The target is 2-amino-4-hydroxy-6-hydroxymethyldihydropteridine pyrophosphokinase from the PVC group.

Target sequence: MFLKGRSNMEIGFSLGSNLYNRKRLLMQAKNLLLSAPRTSFTAQSPIYETTPVDVKPEYQDMAYLNSIVLVESELPLDSWLSYIGKIEHMLGRERNIEDRNAPRPIDVDIIYAGNSIIDSGGLEVPHPRWAEREFVVRPLADVRPDMVLPEASKSVVEILATLPPDKGLHVFDERW

Starting minibinder: MKGLTQRQKDEKRIEFVLAAYAYIQKAKKEGATKEDIEEHERRFKEFREVHPNPGIFARFLRKLLAS

Predicted starting complex, target first:
Amino acid sequence: MFLKGRSNMEIGFSLGSNLYNRKRLLMQAKNLLLSAPRTSFTAQSPIYETTPVDVKPEYQDMAYLNSIVLVESELPLDSWLSYIGKIEHMLGRERNIEDRNAPRPIDVDIIYAGNSIIDSGGLEVPHPRWAEREFVVRPLADVRPDMVLPEASKSVVEILATLPPDKGLHVFDERW
Amino acid sequence: MKGLTQRQKDEKRIEFVLAAYAYIQKAKKEGATKEDIEEHERRFKEFREVHPNPGIFARFLRKLLAS
Repeated sequence: MFLKGRSNMEIGFSLGSNLYNRKRLLMQAKNLLLSAPRTSFTAQSPIYETTPVDVKPEYQDMAYLNSIVLVESELPLDSWLSYIGKIEHMLGRERNIEDRNAPRPIDVDIIYAGNSIIDSGGLEVPHPRWAEREFVVRPLADVRPDMVLPEASKSVVEILATLPPDKGLHVFDERW
Repeated sequence: MKGLTQRQKDEKRIEFVLAAYAYIQKAKKEGATKEDIEEHERRFKEFREVHPNPGIFARFLRKLLAS
């Protein structure tokens, strides 16, 4: 019933990595996301880097690379959540033989999925803090500047204009 | 093939994608054993029984295997 009919919808993913070869991890995560059943690539943003400003020296290597990847997909969201978890685990396990508590080197978050509004079962869509994070809003504006996500009253580009400037945020790779 | 729901077909494709990725990464880093190769071939045969015409996904798999 609620699974029948047309379920093809646009899903926006936020990808982040702050360990090891960060760009390679983003590319591996993207390739795995695009290998999902009944899924096709729509668009992606540049890769941005968030360089820590005014932080202790031990945090200098905590700079994130972030990007947005958009797909059109018929795969259900519960399947996406499970698949994303497996992707994050697999990409993290390559480096964890000696340190089982090492931070996960790749984060994949669902920012939005069509017009869905979900807050249950460990899944919150749209992502509850997306509009507060320039590293999400800036790259999303590159690909969907005029979009108004569910429960938002302003477009992505309008929200971007309200955020305090992040001096540490800059384009890392324009095309990837 | 018979009696599989779309969800079951999706799950088998996902399982194969993850296993193929893991196999390729191990092969690049350590070399593949005979047992690794036989297991991968068995999984690929099972995958083709469910997805005989993988389309654009087949191109992705070939890139993993060729590297």

All structures and binding effects described here are computational predictions rather than measurements.

Judged against the starting design, the first reference, the R7K+A22L mutant's predicted hold on the target is neither firmer nor looser. Binder Arg7 forms a salt bridge with target Asp78 and a hydrogen bond to Ser79, whereas lysine only grazes them. Further along helix 1, Leu22 rests on target Met90, while binder Phe60 loses its contact with Ser35. Gains and losses may cancel, and neither mutation is kept.

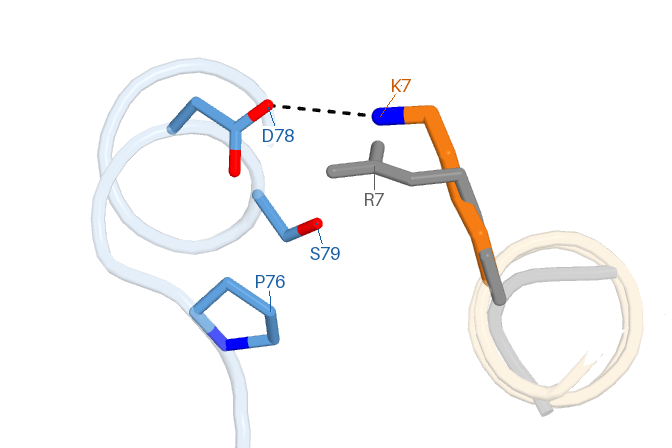
R7K beside target Pro76, Asp78 and Ser79, with the old side chain gray, the new one orange and target residues blue. Each close-up shows one of several predicted models, with close polar atoms joined by dashes; a bond that most other predictions lack is treated as absent in the text.

For L18V+F57M, predicted target engagement is comparable to the reference. Binder Leu18 lies against target Tyr83, Lys86 and Met90, of which the shorter valine reaches only Met90, apparently at little cost. Binder position 57 has no lasting contact with either side chain. The reference stands.

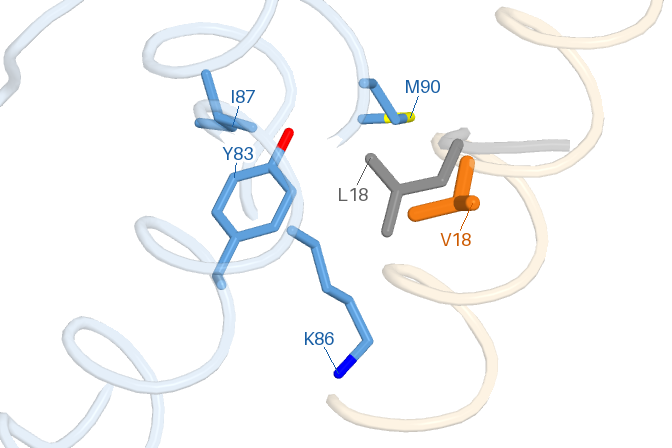
L18V beside target Tyr83, Lys86, Ile87 and Met90.

It would seem that F57L+F60I leaves computed affinity higher. In binder helix 3, Leu57 stays off the target, and Ile60 only brushes target Ser35, on which Phe60 rested. The gains lie elsewhere: binder Arg13 hydrogen-bonds to the backbone of target Ala36, and binder Lys63 and Ser67 settle against Leu34 and Gln28, respectively. Removing two bulky rings may let the helices seat better, though neither mutation can be credited alone. This mutant becomes the reference.

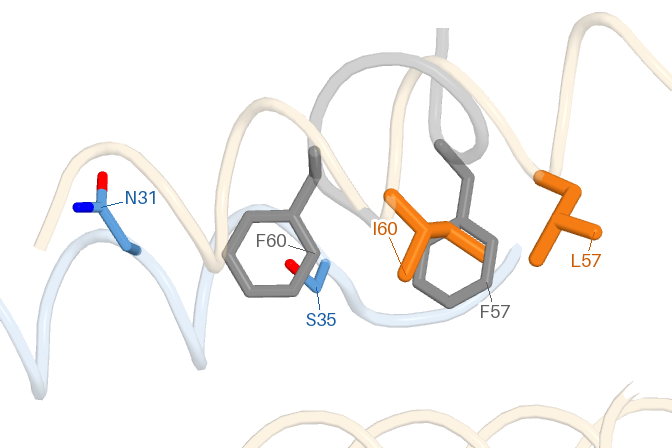
F57L+F60I with target Asn31 and Ser35.

Carrying Q6R+K29R, the binder is expected to attach about as firmly as the reference. Arg6 keeps the glutamine's contact with target Arg38 but brings two positive charges together. Conversely, Arg29 gives up both the contact and the like-charge approach that Lys29 made to target Arg95. One repulsion may simply replace another, and the pair is dropped.

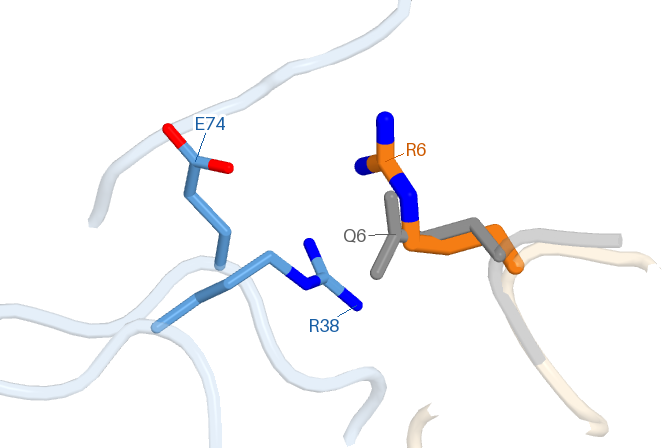
Q6R beside target Arg38 and Glu74.

The I14Y+Y21V mutant shows greatly reduced predicted binding. It cannot be placed reliably on the target, so only the old contacts offer clues. Binder Ile14 sits against target Pro37 and Tyr83, while Tyr21 covers target Gln28, Leu32, Met90 and Leu91 and hydrogen-bonds to Gln28. Tyrosine may crowd the first site, and valine may underfill the second.

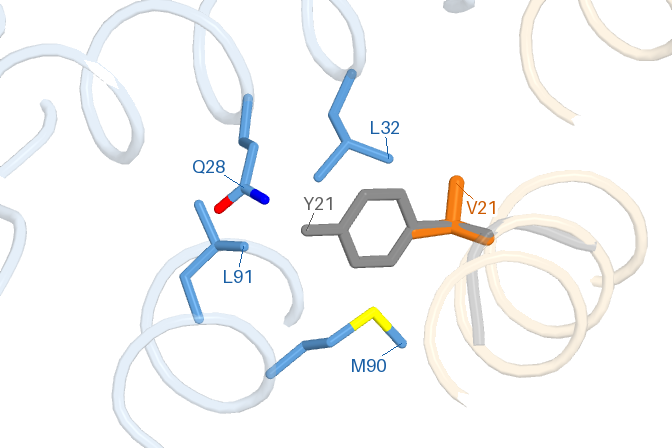
Y21V laid onto the reference pose, with target Gln28, Leu32, Met90 and Leu91.

Set against the reference, the D10Q+I14F mutant's modelled hold is far looser, and no dependable pose emerges. Binder Asp10 had touched target Pro37 and Leu75 and paired with Arg38, a salt bridge that glutamine cannot make. Binder position 14 again receives an aromatic ring, which suggests crowding, although the two effects cannot be separated.

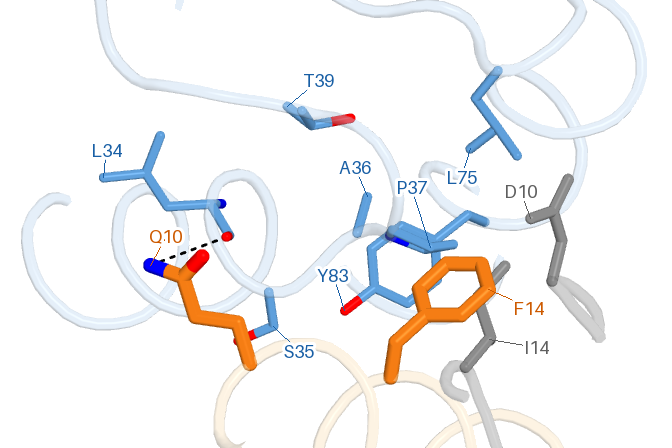
D10Q+I14F near target Ser35, Pro37, Leu75 and Tyr83.

With I14K+K63W, computed engagement is sharply reduced, and the binding geometry is unresolved. Lys14 would put a charge into the largely nonpolar site at target Pro37 and Tyr83. Tryptophan may also disturb binder position 63, where lysine leans on target Leu34 and makes a backbone hydrogen bond to Asn31.

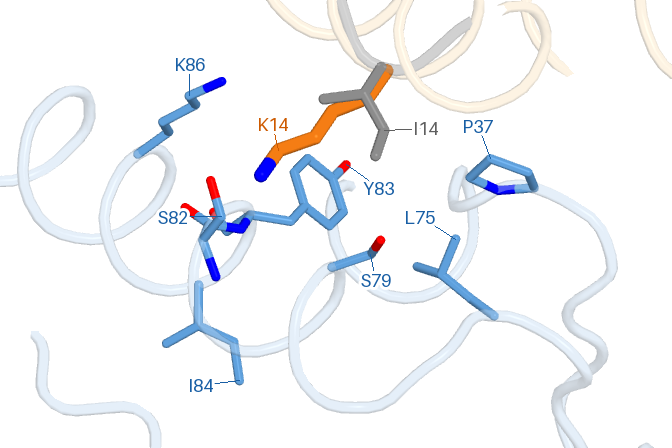
I14K laid onto the reference pose, near target Pro37, Leu75, Tyr83 and Lys86.

K29E+K63M appears to leave predicted affinity lower. Binder Glu29 could in principle pair with target Arg95, but forms no stable contact. Met63 loses the lysine's backbone hydrogen bond and its packing against target Leu34, merely skimming Asn31 and Ser35. Since Q6R+K29R gave up the Arg95 contact without net cost, position 63 is the likelier cause.

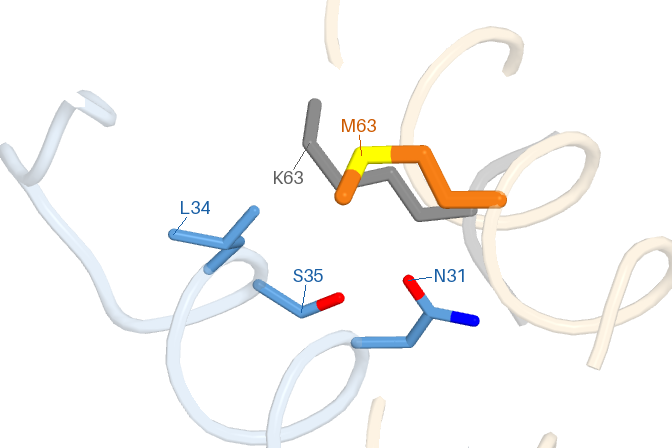
K63M beside target Asn31, Leu34 and Ser35.

Carrying D10N+L18V, the binder is predicted to attach much less firmly, with no trustworthy pose. Asparagine removes the charge that pairs with target Arg38 and adds no surface in return, while valine shortens the side chain facing target Tyr83 and Lys86. L18V was tolerated in an earlier background, so suspicion falls on D10N or on the two losses together.

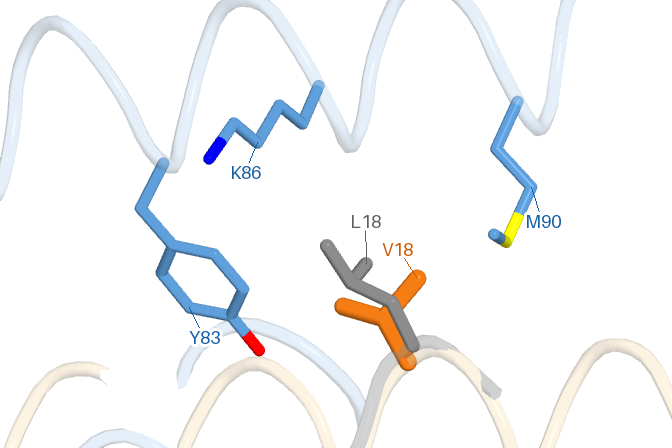
L18V laid onto the reference pose, with target Tyr83, Lys86 and Met90.

The Q25N+K29Q mutant shows reduced binding in the prediction. Binder Gln25 lightly touches target Arg24 and Gln28, and the shorter asparagine reaches only Gln28. Gln29 lacks the lysine's contact with target Arg95. These small peripheral changes do not clearly explain the decline, and the reference remains F57L+F60I.

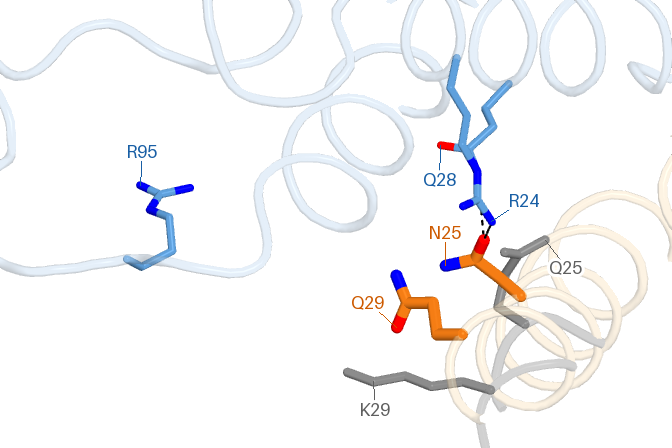
Q25N+K29Q with target Arg24, Gln28 and Arg95.

Compared with the reference, the R13H+Y21H mutant's predicted hold is firmer. Binder His13 keeps the hydrogen bond to the backbone of target Ser35, loses the one to Ala36, and lies against Ala36 and Pro37. His21 still covers target Gln28, Leu32 and Met90, but leaves Leu91 and hydrogen-bonds to Glu94 instead of Gln28. Target Gln28 now bonds to binder Gln25, binder Ile60 and Leu64 close onto Ser35 and Leu32, respectively, and the charge of binder Lys29 no longer sits near Arg95. Compact rings that both pack and hydrogen-bond plausibly suit this mixed surface. Both mutations enter the reference.

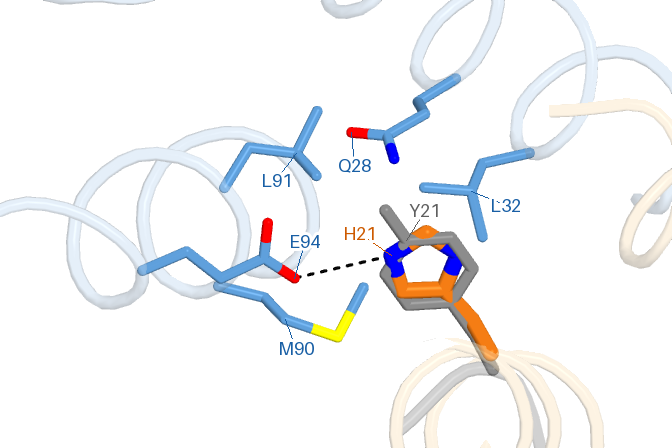
Y21H among target Gln28, Leu32, Met90, Leu91 and Glu94.

The computed effect of L18A+K63F is to leave engagement comparable to the reference. Of the leucine's target partners, Ala18 retains only Met90, while Phe63 preserves the backbone hydrogen bond to target Asn31 and the packing against Asn31 and Leu34. Binder Ile14 gains target Lys86 and binder Arg59 bonds to the Leu34 backbone, but His21 and Leu64 lose target Gln28 and Leu32, respectively. The exchanges seem to balance, and neither mutation is retained.

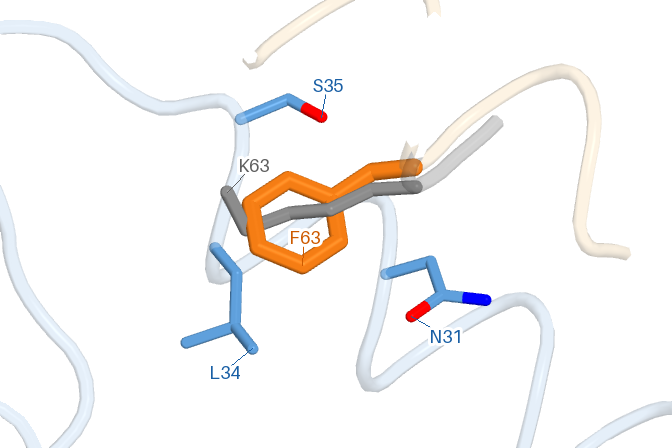
K63F beside target Asn31, Leu34 and Ser35.

It would seem that D10Y+F44K leaves modelled affinity higher. Binder Tyr10 gives up the salt bridge but spreads across target Pro37, Arg38, Leu75 and Pro76. Prolines and arginine are good partners for an aromatic ring, so added packing may repay the lost charge in a way that glutamine and asparagine would not. Binder Arg7 regains its hydrogen bond to target Ser79, while Gln6 and Lys63 stop packing against target Arg38 and Asn31, respectively. Position 44, in binder helix 2, stays off the target, although an indirect effect is possible. This mutant becomes the reference.

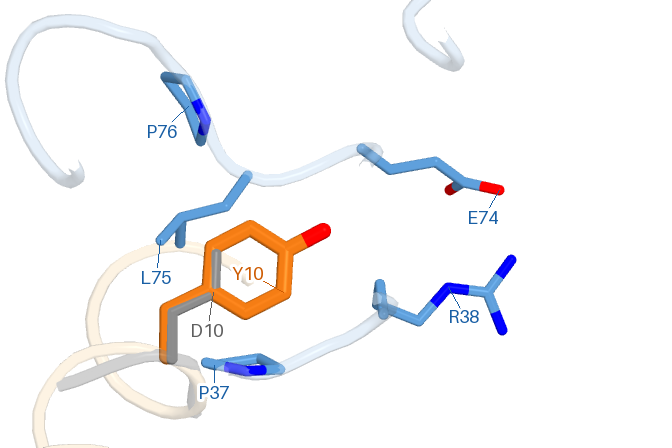
D10Y among target Pro37, Arg38, Glu74, Leu75 and Pro76.

With L18Y+S67D, the binder is expected to attach far less firmly, and its placement is uncertain. Tyrosine may be too large for the leucine's site on target Tyr83, Lys86 and Met90. At the binder's C-terminus, Ser67 had touched target Met27 and Gln28 and hydrogen-bonded to Asn31, an arrangement that a charged aspartate could upset.

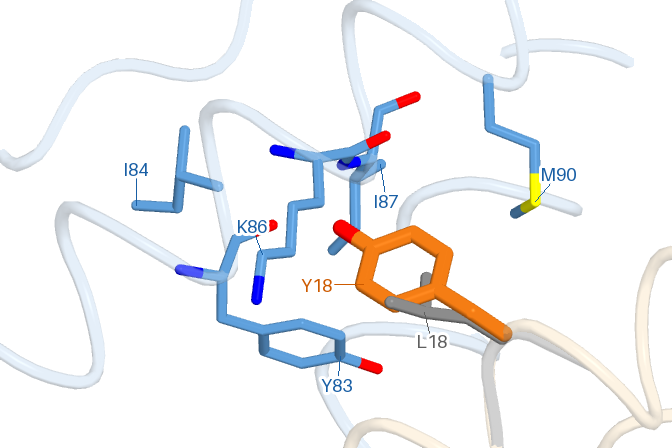
L18Y laid onto the reference pose, near target Tyr83, Lys86, Ile87 and Met90.

The H13D+L64V mutant shows much weaker predicted binding, without a credible pose. Unlike binder His13, aspartate has no side-chain donor to offer the backbone of target Ser35, and it has less surface for Ala36 and Pro37. Val64 may fall short of target Leu32, which the leucine reaches. Either loss could be responsible.

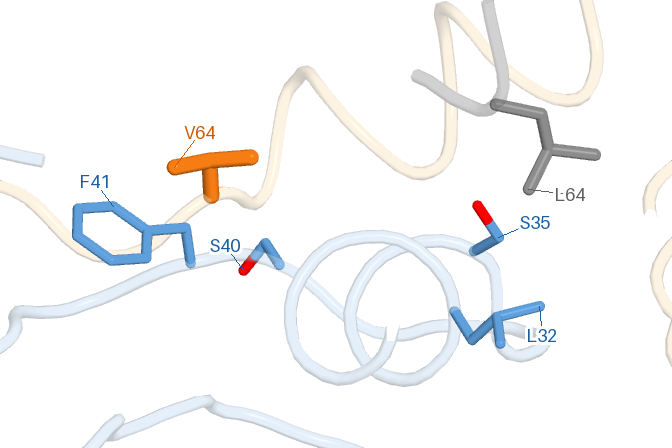
L64V laid onto the reference pose, with target Leu32, Ser35, Ser40 and Phe41.

Judged against the reference, the R7E+K63R mutant's computed hold is far looser. Binder Glu7 loses the links to target Asp78 and Ser79, and Arg63 loses those to target Asn31 and Leu34. The binder shifts, parting its Ile14 from target Pro37 and its His21 from Gln28 and Glu94. Repulsion between Glu7 and Asp78 is a plausible trigger, though K63R may contribute.

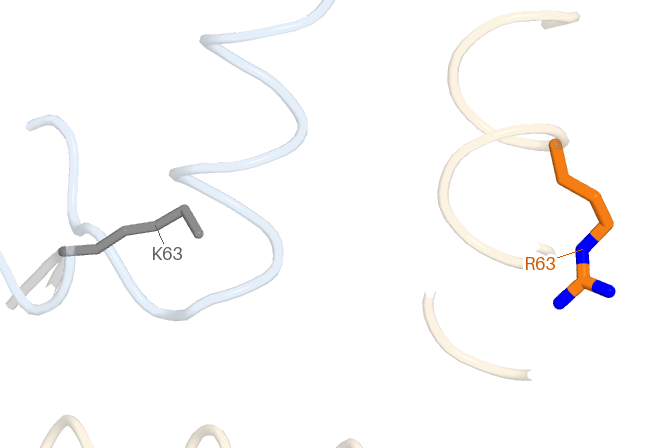
K63R, with the reference binder laid onto the mutant's pose.

The best design overall carries D10Y+R13H+Y21H+F44K+F57L+F60I. It is predicted to bind far better than the start, with a confidently modelled interface.

Final sequence: MKGLTQRQKYEKHIEFVLAAHAYIQKAKKEGATKEDIEEHERRKKEFREVHPNPGILARILRKLLAS

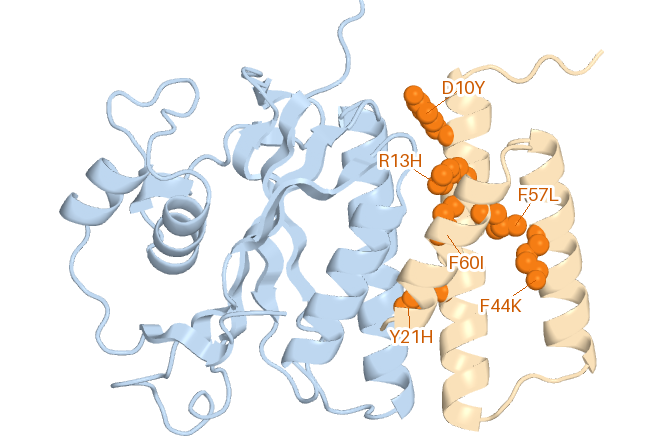
The final complex, with the target pale blue, the binder pale orange and side chains that differ from the start as orange spheres.

The predictions favor an interface carried mainly by binder helix 1. They favor a positive residue at position 7, facing target Asp78, and tyrosine at 10, covering the target loops around Pro37 and Pro76. Histidines at 13 and 21, tested only together, combine packing with hydrogen bonds to target Ser35 and Glu94, and binder Gln25 bonds to Arg24 and Gln28. The binder's aliphatic Ile14, Val17 and Leu18 form the centre, with smaller residues sometimes tolerated at 18. In helix 3, the predictions favor the Leu57 and Ile60 pair over phenylalanines, and a residue at 63, lysine or phenylalanine, that stays against target Asn31 and Leu34. Binder Leu64 and Ser67 complete that edge.

What to avoid is inferred from paired mutations. The predictions disfavor designs with acidic residues at binder positions 7, 13 or 67, an amide at 10, an aromatic ring or lysine at 14, tyrosine at 18, valine at 21 or 64, asparagine at 25, or methionine, tryptophan or arginine at 63.